Engineer: The target is the sporulation protein YabP from Bacillota, possibly a single domain of it: MLHGRGVGYMPEQQIKKHDLSIMGREKLTATGIKRVDFFSDELITAQTDLGQLNIKGEGLHIDSLNSDTGDMLVKGRIGAVSYTESSPALSFFGRLFK

The starting design is a 73-residue minibinder: SERRARLFRAAEELLREEGLEELIEDARRALEESGGDIVEFPTRFEHMQRRFSPGERERLKNMLFNRLQEAEQ

Computed backbone of the complex, before any changes:
């Protein structure tokens, strides 16, 4: 019965799987946020394992962001949610315009 | 706390790098009022910056926020 003892110290916290819920188009909850790249009252962009999350709206603000778990709560008038994918070829040109 | 000290040092370093040393006291106050929340701190700091254009304030807010995220790693 030595299986569990091999870990020793508690494992480092991992970012959760990315999921997203929108409630009443005035609240958005997300998990698995690796980092937020930009936030304003009209646009929030964030990185996830499933691509770049883009949240567009009006009066947006990040009500909470837990850096350890990747949990985020956004409030405001949610207008659109989209994902963009990264490509090595597009990444070269993307660096030129960032 | 040690965490808050790290956050303040990150903010201070950013402001010195940008030639904005005069804003360090605003950052200290915003840190205190935000309780060290990495979203609220730069948001409060931004609201204190009346001499900048809205675009400049938004840029400064996001620069500070990104430094705070790095300091939290």
């Amino acid at each position: 019965m030595l299986h569990g003892r091999g870990v020793g110290y508690m494992p480092e916290q991992q970012i959760k799987k990315h999921d997203l819920s929108i409630m009443g188009r005035e609240k958005l909850t997300a998990t698995g946020i690796k980092r937020v790249d930009f936030f304003s009252d009209e646009l929030i962009t964030a990185q996830t394992d499933l691509g770049q999350l883009n949240i567009k709206g009006e009066g947006l603000h990040i009500d909470s962001l837990n850096s350890d778990t990747g949990d985020m709560l956004v409030k405001g008038r949610i207008g659109a949610v989209s994902y963009t994918e990264s490509s090595p070829a597009l990444s070269f040109f993307g660096r030129l315009f960032k | 706390s040690e965490r808050r000290a790290r956050l303040f040092r990150a903010a201070e370093e950013l402001l010195r790098e940008e030639g904005l040393e005069e804003l360090i006291e605003d950052a200290r106050r915003a840190l205190e009022e935000s309780g060290g929340d990495i979203v609220e701190f730069p948001t409060r700091f931004e609201h204190m910056q009346r001499r900048f254009s809205p675009g400049e304030r938004e840029r400064l807010k996001n620069m500070l926020f990104n430094r705070l995220q790095e300091a939290e790693q």

Where does it sit?

Analyst: On a mostly β-strand surface that includes the target's Arg35 through Ser40, Ile62, Leu65 and Ser67. The binder faces it with helices 3 and 4. All structures and outcomes here are computed, so they are plausible predictions that no measurement has confirmed.

Engineer: What does Glu58Leu do in the first round?

Analyst: It is predicted to strengthen binding, and is kept. Glu58, on helix 4, rests against the target's Phe38, while leucine touches both Phe38 and Ser40. A nonpolar side chain probably suits that aromatic neighbour better than a carboxylate does.

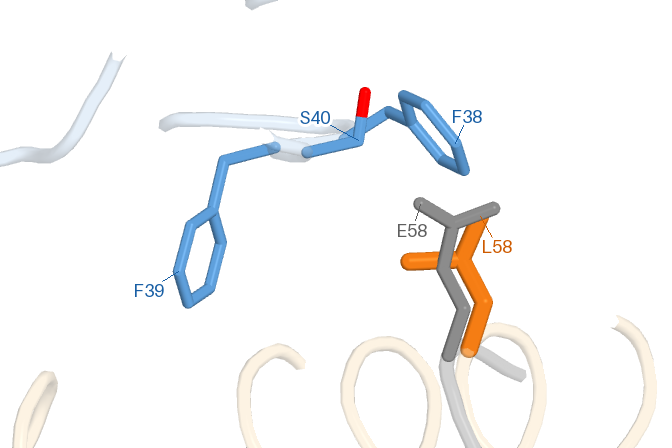
Glu58Leu, with the old side chain in gray, the new one in orange and the target's Phe38, Phe39 and Ser40 in blue. Only one of the repeated predictions is pictured each time, with dashes for its possible hydrogen bonds; a bond that most other predictions lack is treated as absent in the text.

Engineer: With Leu58 in place, what about Ile38Phe?

Analyst: It scores far below the best design so far. Ile38, on helix 3, only grazes the target's Leu65 and Ser67, and phenylalanine grazes Leu65 alone. The ring may fit poorly, but such light contacts hardly explain the drop.

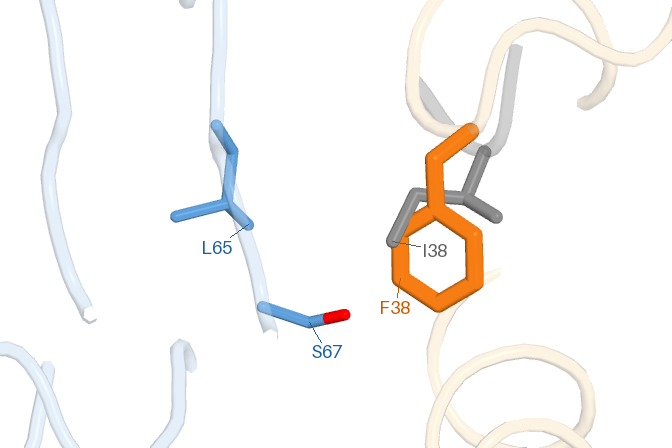
Ile38Phe beside the target's Leu65 and Ser67.

Engineer: And Gln69Tyr?

Analyst: The calculation strongly disfavors it. Gln69, on helix 4, lies against the target's Val36 and hydrogen-bonds to its backbone. With tyrosine, the binder has no reliable placement. A rigid phenol probably cannot reproduce the bond made by the slimmer, flexible amide.

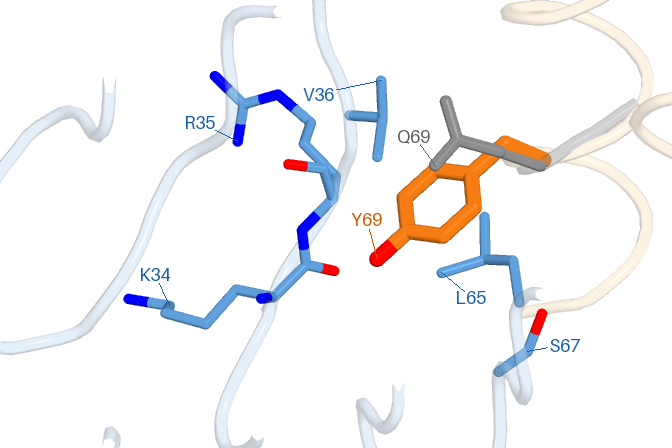
Gln69Tyr laid onto the earlier pose, near the target's Arg35, Val36 and Leu65.

Engineer: How does Pro42Ala + Glu72Asp fare?

Analyst: The pair scores above the best design so far, and both replacements carry forward. On helix 3, Pro42 has no lasting target contact, whereas alanine brushes the target's Phe39. On helix 4, either acid at position 72 just reaches the target's Ser67. The binder's Phe65 also loses its contact with the target's Leu65. Removing proline may steady the helix, but neither replacement can be credited alone.

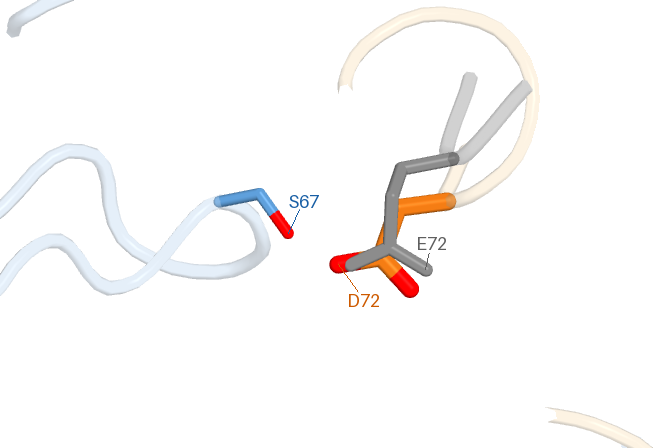
Glu72Asp beside the target's Ser67.

Engineer: What comes of adding Glu13Asp + Glu56Arg?

Analyst: This is favored by the calculation and becomes the best design so far. Neither position 13, on helix 1, nor 56, on helix 4, holds a contact with the target before or after. Elsewhere, the binder's Gln69 now leans on the target's Arg35. The benefit may be indirect, and the two contributions cannot be separated.

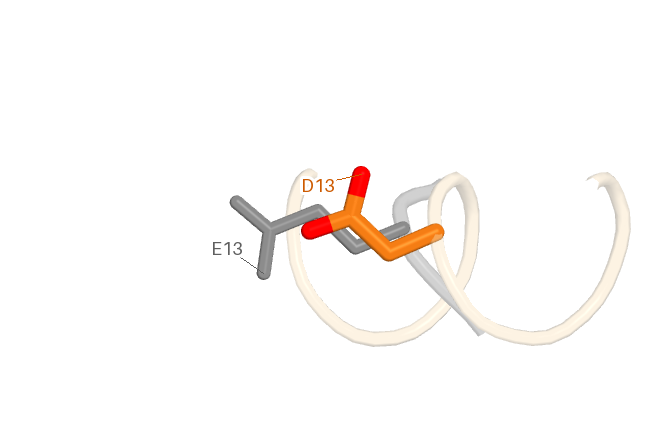
Glu13Asp, with no target residue close enough to draw.

Engineer: What about Asn62Met + Gln69Asp?

Analyst: Together they are predicted to weaken binding greatly. Asn62, on helix 4, touches the target's Phe38 and hydrogen-bonds to the backbone of its Phe39, while Gln69 engages the target's Arg35 and Val36. The variant has no dependable pose. Neither new side chain can donate a hydrogen bond as an amide does, which may matter at either position.

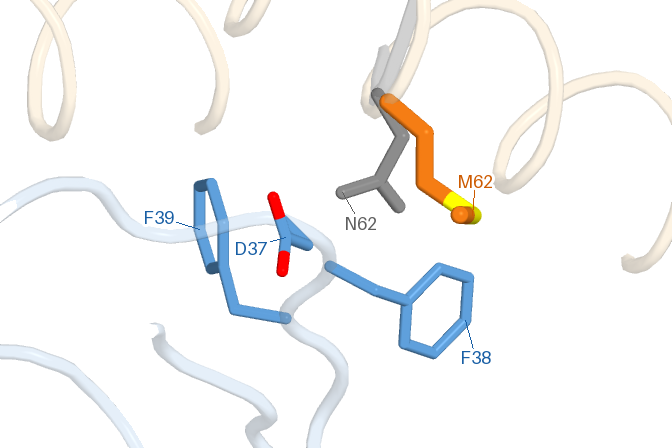
Asn62Met laid onto the earlier pose, with the target's Asp37, Phe38 and Phe39.

Engineer: And Ala5Glu?

Analyst: It scores about level with the best design so far and is not adopted. Neither side chain at this helix 1 position engages the target, which may be why the added charge matters little.

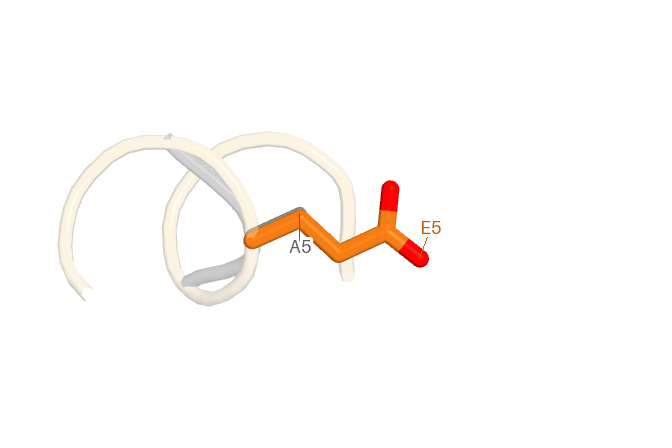
Ala5Glu, with no target residue near enough to show.

Engineer: What happens with Asn62Phe?

Analyst: It is heavily disfavored, and the calculation cannot place the binder with confidence. A ring might seem a good partner for the target's Phe38, but it cannot make asparagine's hydrogen bond to the target's Phe39 backbone. This suggests that the amide's polarity, its small size or both are needed.

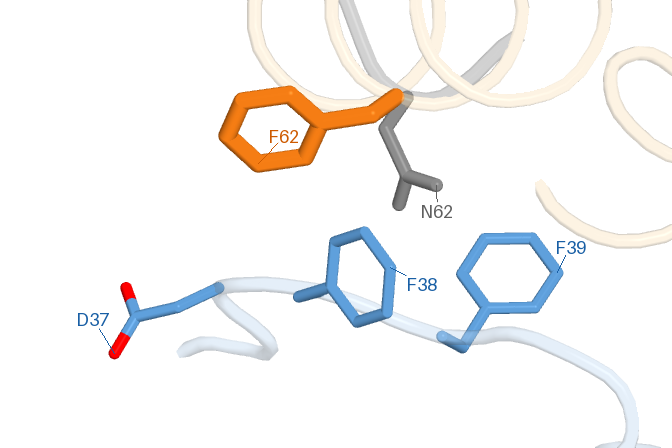
Asn62Phe superimposed on the earlier pose, with the target's Asp37, Phe38 and Phe39.

Engineer: How about Val39Met?

Analyst: Predicted binding is much weaker. The binder's Val39, on helix 3, nestles against the target's Phe39, Ile62 and Leu65, and methionine loses Leu65. Both side chains are nonpolar, so the patch seems to prefer valine's compact, branched shape.

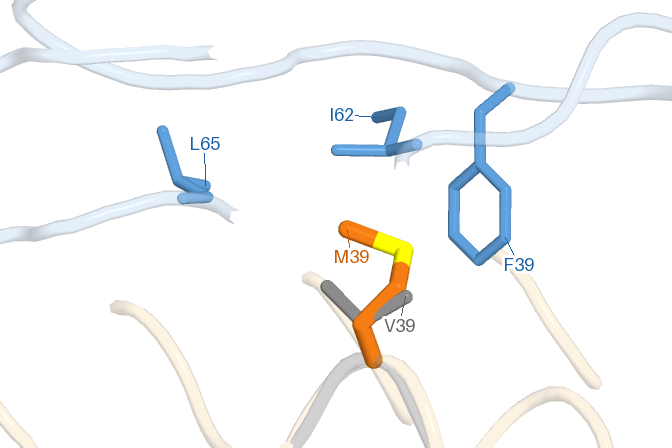
Val39Met, with the old binder laid onto the new pose, beside the target's Phe39, Ile62 and Leu65.

Engineer: What does Asn66Arg do?

Analyst: It leaves predicted binding essentially unchanged, so Asn66 stays. Either residue at this helix 4 position hydrogen-bonds to the backbone of the target's Asp37. Arginine also lies against Asp37, and the binder's Gln69 gains packing with the target's Val36, without evident benefit. The shared backbone bond may be what counts.

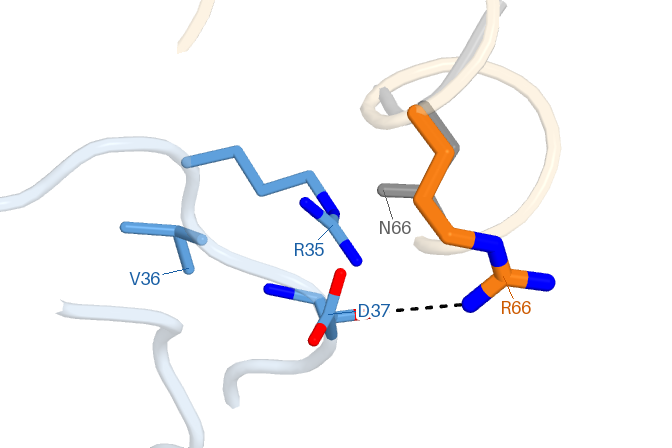
Asn66Arg beside the target's Arg35, Val36 and Asp37.

Engineer: And Glu70Arg?

Analyst: That scores far below the best design so far. Glu70, on helix 4, only skims the target's Arg35, yet with arginine the binder's position becomes uncertain. Turning a negative charge positive beside Arg35 plausibly exchanges attraction for repulsion, which can act without close packing.

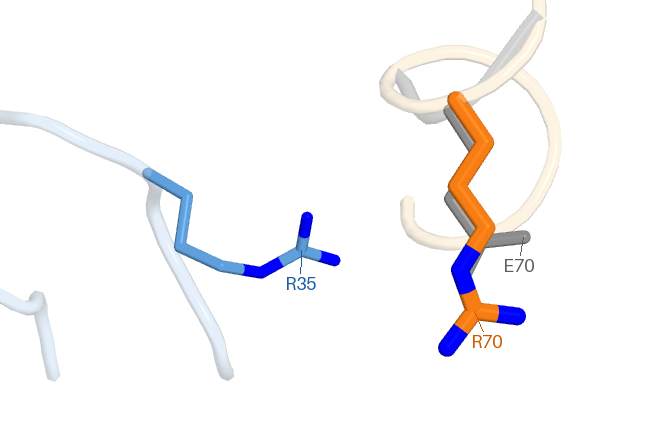
Glu70Arg laid onto the earlier pose, near the target's Arg35.

Engineer: How does the round with Asn66Glu + Gln73Glu go?

Analyst: The pair is predicted to weaken binding. Glu66 loses asparagine's bond to the backbone of the target's Asp37, and Glu73, at the binder's tail, loses glutamine's faint touch on the target's Arg35. Glutamate lacks the hydrogen-bond donors that asparagine and arginine share, and Asp37 may repel it, though either replacement could be responsible.

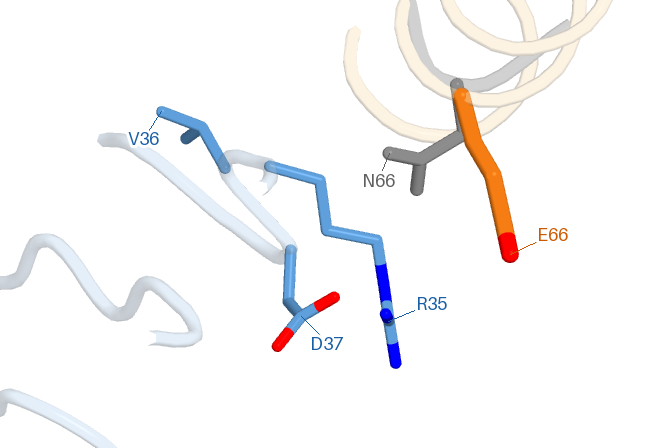
Asn66Glu with the target's Arg35, Val36 and Asp37.

Engineer: What about Phe65Ile?

Analyst: It is strongly disfavored by the calculation. Phe65, on helix 4, lies across the target's Val36 and Phe39, and the isoleucine variant finds no trustworthy pose. A shorter, branched side chain probably cannot span the surface that the flat ring covers.

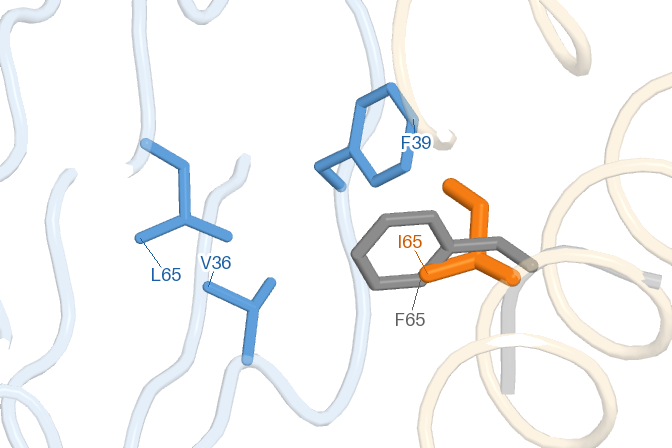
Phe65Ile overlaid on the earlier pose, with the target's Val36, Phe39 and Leu65.

Engineer: And Gln73Trp?

Analyst: A large loss of binding strength is predicted. Glutamine's light contact with the target's Arg35 goes, and tryptophan finds no steady partner. The binder also shifts, and its Asn66 loses the bond to the target's Asp37 backbone. That rearrangement may cost more than the local change.

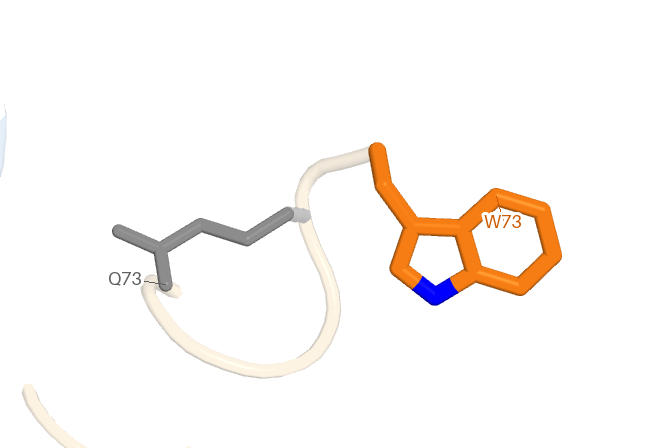
Gln73Trp, with the old binder laid onto the new pose and no target residue close enough to draw.

Engineer: What is the result for Leu58Gly + Glu70Met?

Analyst: It scores far below the best design so far. Glycine gives up leucine's packing against the target's Phe38 and Ser40, and methionine loses glutamate's slight contact with the target's Arg35. Glycine also tends to loosen helices. Any of these could contribute.

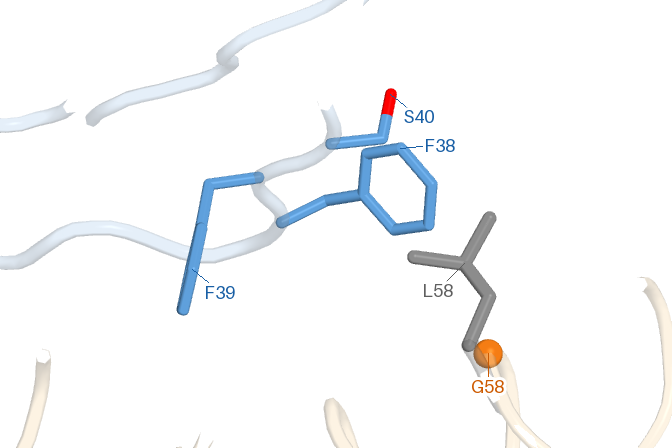
Leu58Gly beside the target's Phe38, Phe39 and Ser40.

Engineer: How about Val39Trp + Gln69Asp?

Analyst: The calculation disfavors this sharply and yields no reliable pose. Tryptophan may be too bulky for valine's place against the target's Phe39, Ile62 and Leu65, while aspartate may fail to bond to the target's Val36 backbone. Both readings fit earlier rounds, but this one cannot tell them apart.

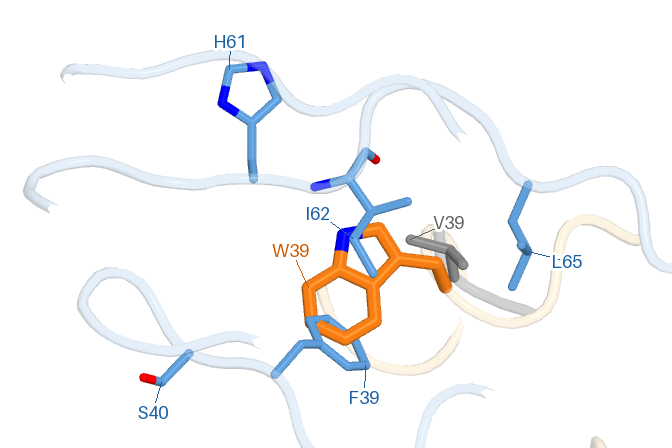
Val39Trp laid onto the earlier pose, near the target's Phe39, Ile62 and Leu65.

Engineer: And Lys61Arg?

Analyst: It is predicted to weaken binding by a wide margin. Lys61, on helix 4, presses against the target's Phe39 and hydrogen-bonds to its backbone, and arginine does both too. However, the binder's Val39 loses its own contact with that phenylalanine. The broader guanidinium group may disturb nearby packing even though the charge is conserved.

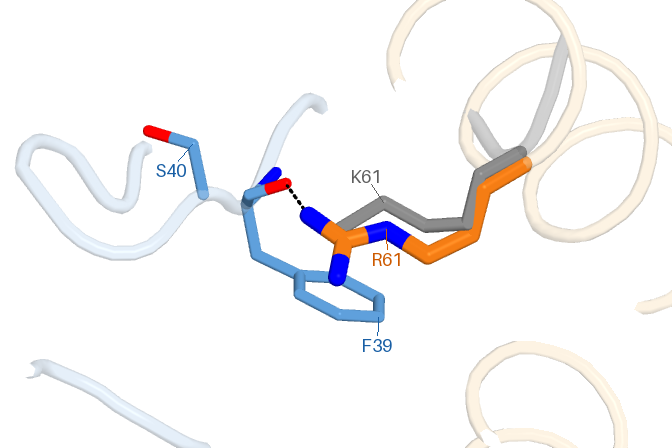
Lys61Arg beside the target's Phe39 and Ser40.

Engineer: Which design is best overall?

Analyst: The one carrying Glu13Asp + Pro42Ala + Glu56Arg + Glu58Leu + Glu72Asp. It scores far above the start, and its interface is predicted with confidence. Its sequence is: SERRARLFRAAEDLLREEGLEELIEDARRALEESGGDIVEFATRFEHMQRRFSPGRRLRLKNMLFNRLQEADQ

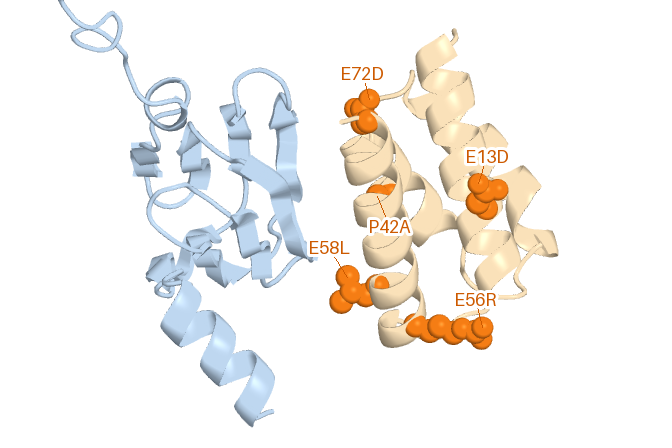
The final complex, with the target in pale blue, the binder in pale orange and the side chains that differ from the start as orange spheres.

Engineer: So what does this target want from a binder?

Analyst: The predictions favor closely fitted nonpolar packing alongside hydrogen bonds to a strand's backbone. For packing, they favor compact Val39 against the target's Phe39, Ile62 and Leu65, aromatic Phe65 across its Val36 and Phe39, and leucine over glutamate at binder position 58, beside its Phe38. For backbone bonds, they favor the binder's Lys61 and Asn62 at the target's Phe39, Asn66 or Arg66 at its Asp37, and Gln69 at its Val36. They also favor keeping acidic Glu70 near the target's Arg35.

On the binder, they disfavor larger side chains at 38, 39, 61 and 73, replacing the amides at 62 and 69, removing the ring at 65 and putting a positive charge at 70. Each lesson rests on few replacements, but at the heart of this modelled interface, matching a residue's charge or hydrophobicity appears insufficient without also matching its shape.